Target, the UPF0102 protein AU468_06085 from Alkalispirochaeta: MKSTHRKGQEGEARAVAWLEEKGCQILARNFRCRAGEVDIVGEEGGTILFVEVKAWRVFPEDALERALGPRKQGRITGAARVFLQKNPQFRDRSLRFDVICIDQGAGTVRHIQGAFEAACPE

Starting design, a 69-residue minibinder: DRRIKRVEIEIVDLGGNDVDVFMRLYNKDGELLYEVEAEVPNANPRKMRAVFQFLRLVLEFFLRMQRQQ

Predicted structure:
């Protein structure tokens, strides 16, 4: 039984399109490991982006906590660490942690850049 | 310093009634802490209100988070 949130394929696809329009190259999608998970890993101008995607039809009151709360930050950070261990060519790059929220009704994007910083090991 | 001191809203006309809205959050030293971009295709007052309500909720979330640091 997984406690991870399922994302709609259309919402993730819209987020990928948005990032590609911004000049981001997609390095991985749905990266999962024991330490965590992250929906999109990308590269933009020398920075490696770790992106969580949330899609909704009606904005739920707990949406930001699920996307940006300490538990989710820990999961994304854990996945980022493993990704960099497996891809050492990126280890010296700047990192950024983003959230993209997709309004499923209109298909419009709300992009939170640098939503959190990876904490020192805790 | 990760404490939010200043909020900036920028509305960018993209043409064809399409609008982008940016909210930028700065610390006391003028360093950018967070940036939020929201697209508003075929903008109207209702869509703009919805975007500003979203931005307000994001700001409130970050203000709560900084109290935990």
């Amino acid at each position: 039984m997984k406690s991870t949130h399922r994302k709609g394929q259309e919402g993730e696809a819209r987020a990928v399109a948005w990032l590609e329009e911004k000049g981001c190259q997609i390095l991985a999608r749905n990266f999962r490991c024991r330490a965590g998970e992250v929906d999109i890993v990308g590269e933009e101008g020398g920075t490696i982006l770790f992106v969580e995607v949330k899609a909704w039809r009606v904005f739920p009151e707990d949406a930001l906590e699920r996307a940006l709360g300490p538990r989710k930050q820990g999961r994304i950070t854990g996945a980022a660490r493993v990704f960099l261990q497996k891809n050492p060519q990126f280890r010296d790059r700047s990192l950024r942690f983003d959230v993209i929220c997709i309004d499923q009704g209109a298909g419009t994007v709300r992009h939170i850049q640098g939503a959190f910083e990876a904490a020192c090991p805790e | 310093d990760r404490r939010i001191k200043r909020v900036e809203i920028e509305i960018v006309d993209l043409g064809g009634n399409d609008v982008d809205v940016f909210m930028r959050l700065y610390n006391k030293d003028g360093e950018l802490l967070y940036e939020v971009e929201a697209e508003v295709p075929n903008a109207n007052p209702r869509k703009m209100r919805a975007v500003f309500q979203f931005l307000r909720l994001v700001l409130e979330f970050f203000l709560r988070m900084q109290r935990q640091q």

The binder's third strand pairs with the target strand running from Val109 to Gln113, while its helix lies against the target's Phe59, Leu64, Leu68 and Ile112. The target's Trp18, Lys22 and Glu117 border the site. All structures and binding effects here are computed, and only experiments could confirm them.

## Trial 1: Positions 37 and 39

What do E37D and E39G do in the binder's strand?

Prediction: Binding weakens. Asp37 keeps the salt bridge to the target's Lys22. Gly39 keeps backbone pairing with the target's Val109 but gives up glutamate's salt bridge to Arg14 and its packing against Trp18, a plausible cost.

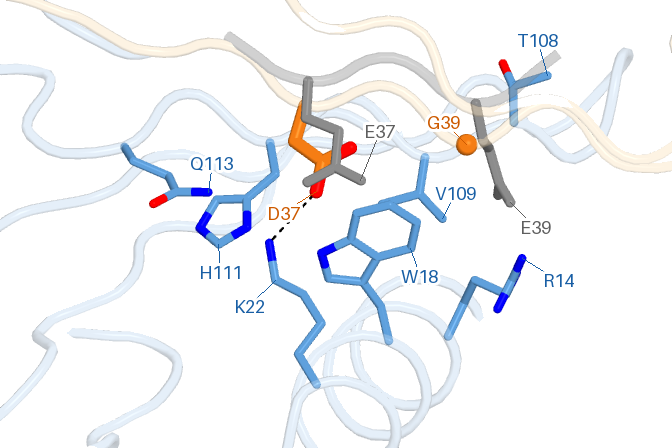
E37D and E39G near the target's Arg14, Trp18 and Lys22, with old side chains gray, new ones orange and target residues blue. Only one of the repeated predictions is pictured each time, with dashes for its possible hydrogen bonds; the text goes by what most predictions agree on, which may be fewer bonds.

## Trial 2: Position 62

How does F62H fare in the helix?

Prediction: A large loss. Phe62 rests against the target's Ile112 and Ala115, whereas histidine reaches only Ala115. A smaller, polar ring probably suits this hydrophobic patch poorly.

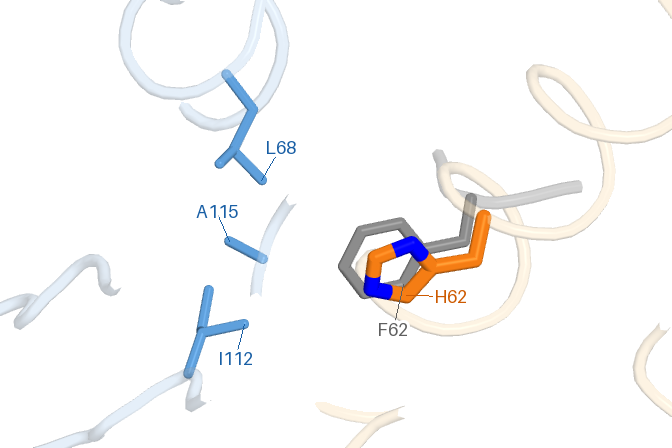
F62H with the target's Leu68, Ile112 and Ala115.

## Trial 3: Position 38

What follows from A38E, midway along the strand?

Prediction: Affinity falls sharply. Alanine only grazes the target, while glutamate gains a salt bridge to its Arg110 and a hydrogen bond to Thr108. These may not repay the cost of stripping water from a charge. The binder's Pro41 also loses contact with Thr108.

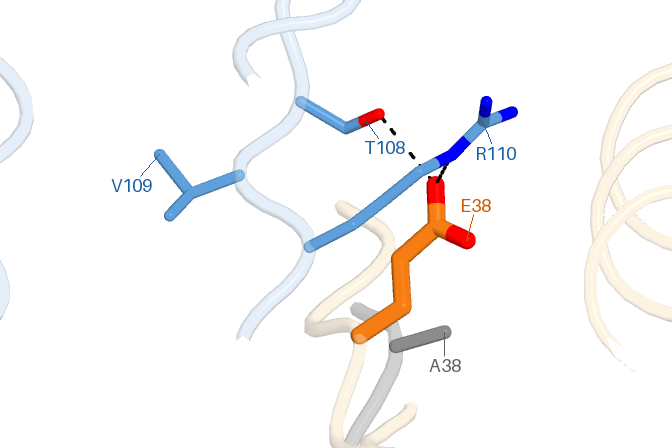
A38E with the target's Thr108, Val109 and Arg110.

## Trial 4: Positions 37 and 38

What happens when E37D is paired with A38V?

Prediction: The pair destabilizes the complex. Val38 leans on the target's Arg110. Asp37 leaves the target's Trp18 and hydrogen-bonds to Gln113, which loses its side-chain bond to the binder's Glu35. Neither change can be singled out as the cause.

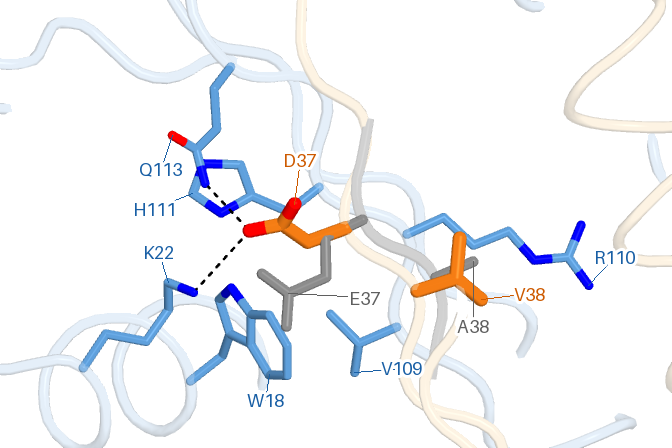
E37D and A38V with the target's Trp18, Lys22, Arg110 and Gln113.

## Trial 5: Position 35

What does removing a strand charge with E35Q do?

Prediction: Binding strengthens, and E35Q enters the working design. Gln35 keeps backbone pairing with the target's Gln113 but drops glutamate's additional hydrogen bond. The contacts do not explain the gain; a neutral amide may be easier to bury.

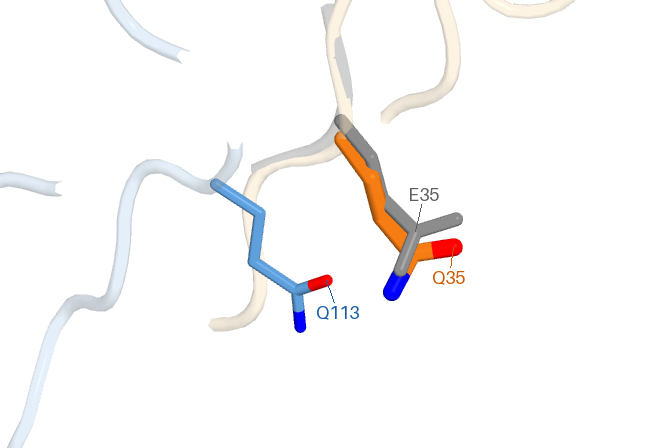
E35Q beside the target's Gln113.

## Trial 6: Position 54

How does the helix respond to F54L?

Prediction: Binding is far weaker, and the variant cannot be placed reliably on the target. Phe54 spans the target's Phe59, Cys101, Arg110 and Ile112. Leucine is also hydrophobic but probably lacks the ring's breadth to cover them.

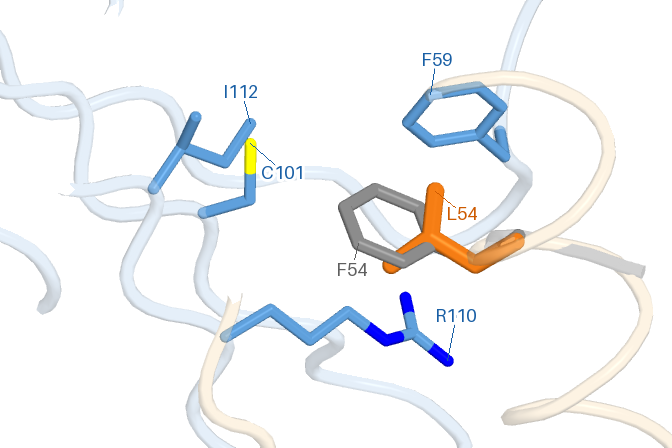
F54L with the target's Phe59, Cys101, Arg110 and Ile112.

## Trial 7: Positions 34, 38 and 57

What do Y34R, A38V and L57N do together?

Prediction: Affinity is about level, and the changes are not kept. Arg34 trades tyrosine's contact with the target's Ala115 for a hydrogen bond to the Gly114 backbone. Val38 meets the target's Arg110, while Asn57 gives up leucine's contact with Phe59. These effects may cancel.

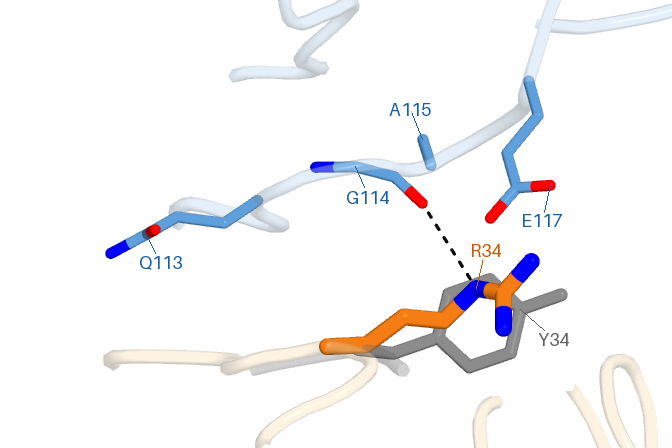
Y34R with the target's Gly114, Ala115 and Glu117.

## Trial 8: Positions 34, 38 and 61

And if Y34R and A38V come with F61Y?

Prediction: A gain, and all three join the working design. Tyr61 keeps phenylalanine's contact with the target's Leu64, loses Leu68 and hydrogen-bonds to the Ala115 backbone. Arg34 bonds to the target's Gly114 and Glu117, and Val38 meets Arg110. The contrast with trial 7 hints at the new hydroxyl, but Leu57 is also retained here.

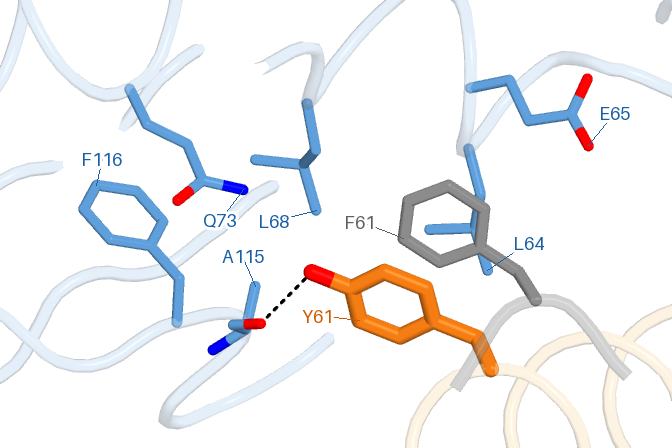
F61Y with the target's Leu64, Leu68 and Ala115.

## Trial 9: Positions 47 and 61

What comes of K47S and Y61E in the helix?

Prediction: Affinity drops steeply, and the binder's placement becomes uncertain. Lys47 hydrogen-bonds to the target's Ala106 backbone, which serine may be too short to reach. Glu61 would put a charge where a ring lay against the target's Leu64. Either could be responsible.

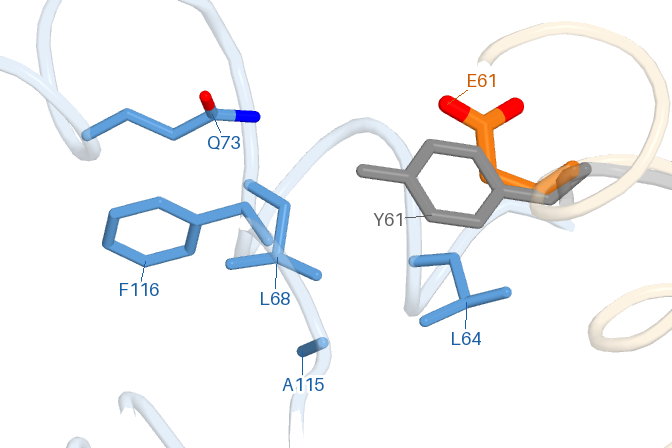
Y61E laid onto the earlier design's pose, with the target's Leu64, Leu68 and Ala115.

## Trial 10: Positions 35 and 57

How do Q35E and L57A compare with the working design?

Prediction: Binding is weaker. Glu35 keeps backbone pairing with the target's Gln113 but loses glutamine's packing there. Both leucine and alanine at 57 only skim the target. The result agrees with trial 5, though L57A may contribute.

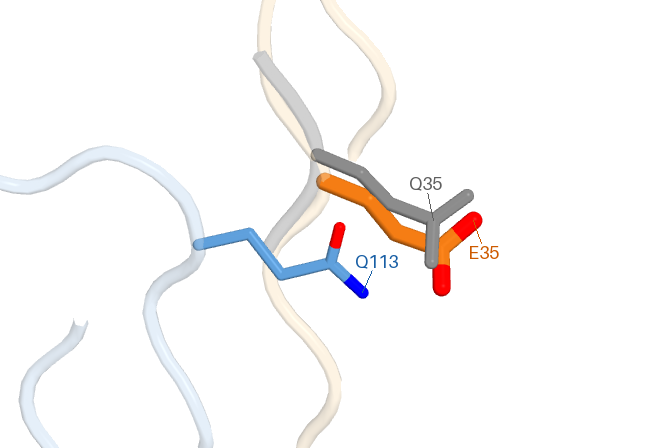
Q35E beside the target's Gln113.

## Trial 11: Positions 35, 39 and 61

What is the effect of Q35E, E39D and Y61F?

Prediction: The complex is strongly destabilized. Phe61 has no hydroxyl to bond to the target's Ala115, and Glu35 again loses packing against Gln113. Asp39 gains a salt bridge to the target's Arg14, apparently too little to compensate.

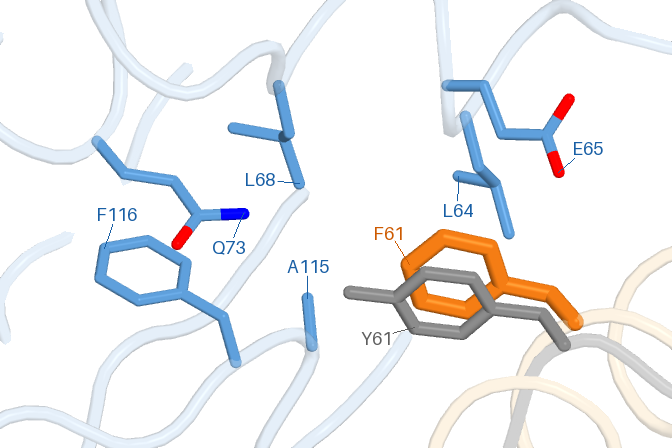
Y61F with the target's Leu64, Glu65 and Ala115.

## Trial 12: Positions 37 and 39

What do E37D and E39G do in the current working design?

Prediction: Affinity rises, and both are carried forward. Asp37 keeps its contacts with the target's Trp18 and Lys22 and adds a hydrogen bond to Gln113. Gly39 gives up a hydrogen bond to Trp18. Unlike in trial 1, Glu39 has no salt bridge to the target's Arg14 to lose, which may help explain the reversal.

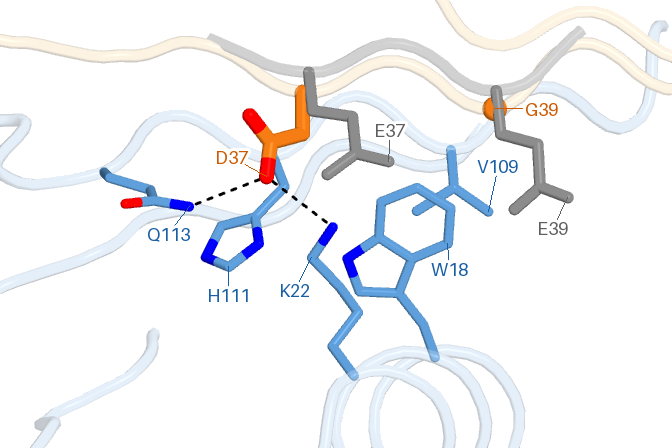
E37D and E39G with the target's Trp18, Lys22, Val109 and Gln113.

## Trial 13: Positions 2, 35 and 62

Where do R2Q, Q35R and F62M lead?

Prediction: To a loss. Gln2, in a loop, forfeits arginine's salt bridge to the target's Glu117. Met62 only brushes the target's Ile112 and Ala115, where the ring sat firmly, and the binder's Asp37 loses its bridge to Lys22. These setbacks seem to outweigh Arg35's added contacts with the target's Gln113.

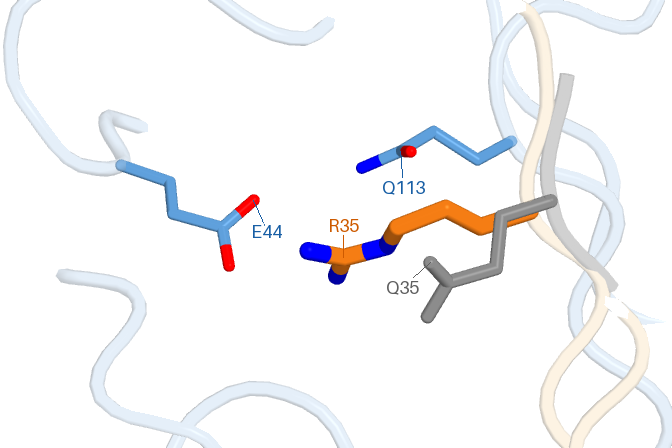
Q35R with the target's Glu44 and Gln113.

## Trial 14: Position 34

What does the reversion R34Y do alone?

Prediction: Binding is essentially unchanged, and Arg34 stays. Tyrosine loses the hydrogen bond to the target's Gly114 and the salt bridge to Glu117. Those bonds seem to add little, perhaps because water competes for them.

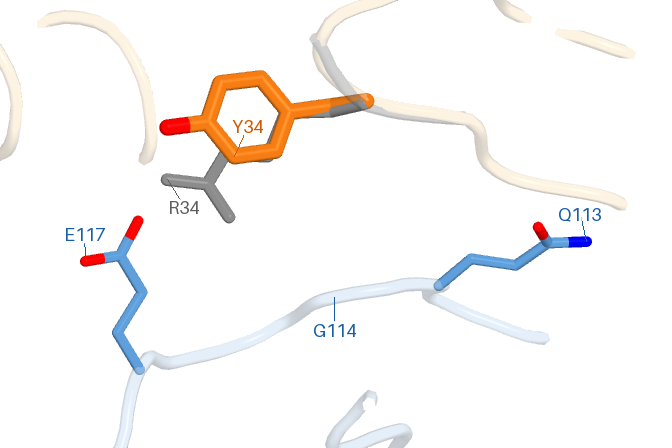
R34Y with the target's Gln113, Gly114 and Glu117.

## Trial 15: Positions 34, 37 and 61

What if R34Y is combined with D37E and Y61F?

Prediction: Binding weakens greatly. Glu37 loses aspartate's hydrogen bond to the target's Gln113, and Phe61 loses tyrosine's to Ala115, though it still touches Leu64 and Leu68. Since R34Y alone makes little difference, the cost probably lies at 37, 61 or both.

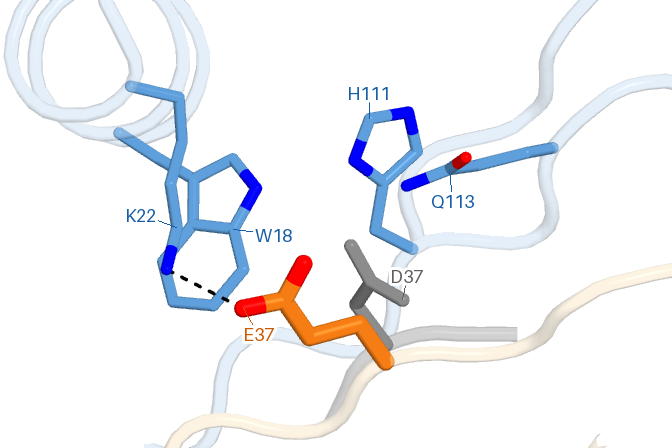
D37E with the target's Trp18, Lys22 and Gln113.

## Trial 16: Positions 40, 51 and 58

How do the larger side chains of V40I, V51H and V58I fare?

Prediction: Affinity falls. Ile58 adds the target's Phe59 to its contacts with Leu64 and Ile112. His51 moves against the target's Thr108, while Ile40 and Pro41 lose touch with it and Lys47 loses its bond to Ala106. The added bulk may nudge this end of the binder out of place.

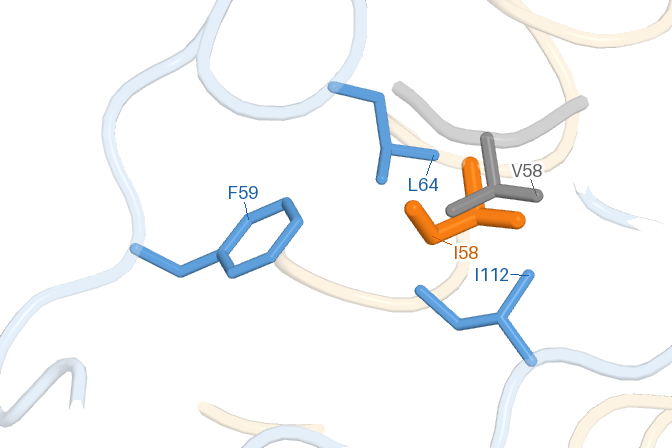
V58I with the target's Phe59, Leu64 and Ile112.

## Trial 17: Position 39

What does G39W, from smallest residue to largest, do?

Prediction: Binding holds about steady, so Gly39 stays. Trp39 lies against the target's Trp18 and preserves backbone pairing with Val109. The added contact brings no clear benefit, suggesting that side-chain size matters little here.

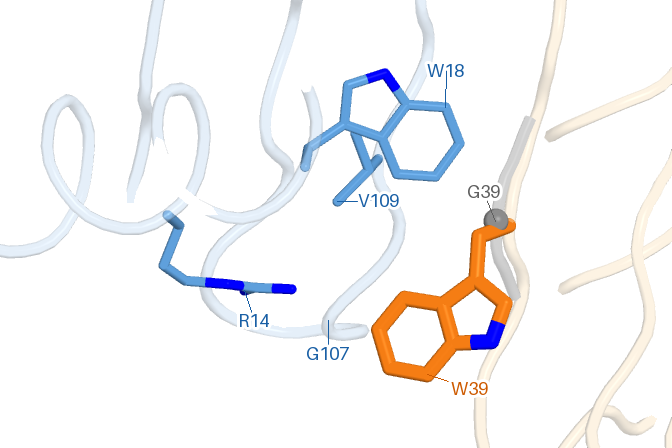
G39W with the target's Arg14, Trp18 and Val109.

## What the target wants

The best design comes from trial 12 and carries Y34R, E35Q, E37D, A38V, E39G and F61Y. It is predicted to bind far more strongly than the starting design.

Final sequence: DRRIKRVEIEIVDLGGNDVDVFMRLYNKDGELLRQVDVGVPNANPRKMRAVFQFLRLVLEYFLRMQRQQ

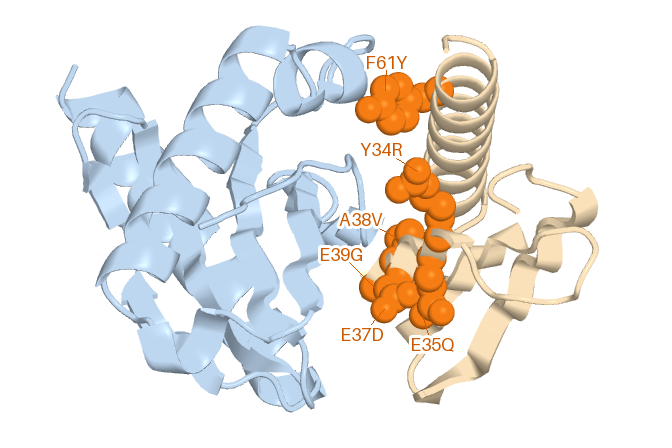
The final complex, with the target pale blue, the binder pale orange and side chains that differ from the start as orange spheres.

The predictions favor a strand whose backbone pairs with the target's Gln113, His111 and Val109 through binder positions 35, 37 and 39. Along it, they prefer neutral glutamine to glutamate at 35 and accept valine at 38. Aspartate at 37, reaching the target's Lys22 and Gln113, is favored together with Gly39, but only once the other changes are present. In that setting, 39 also accepts tryptophan, and 34 takes arginine or tyrosine.

On the helix, the predictions favor aromatic rings over the target's hydrophobic surface: Phe54 against Phe59 and Ile112, and Phe62 against Ile112 and Ala115. Tyrosine appears to suit 61, covering the target's Leu64 while bonding to the Ala115 backbone, although it is never tested alone.

Avoid leucine at 54, histidine at 62 and glutamate at 38, each a large predicted loss by itself. Combinations that remove Tyr61, or add bulk at 40, 51 and 58, are also disfavored.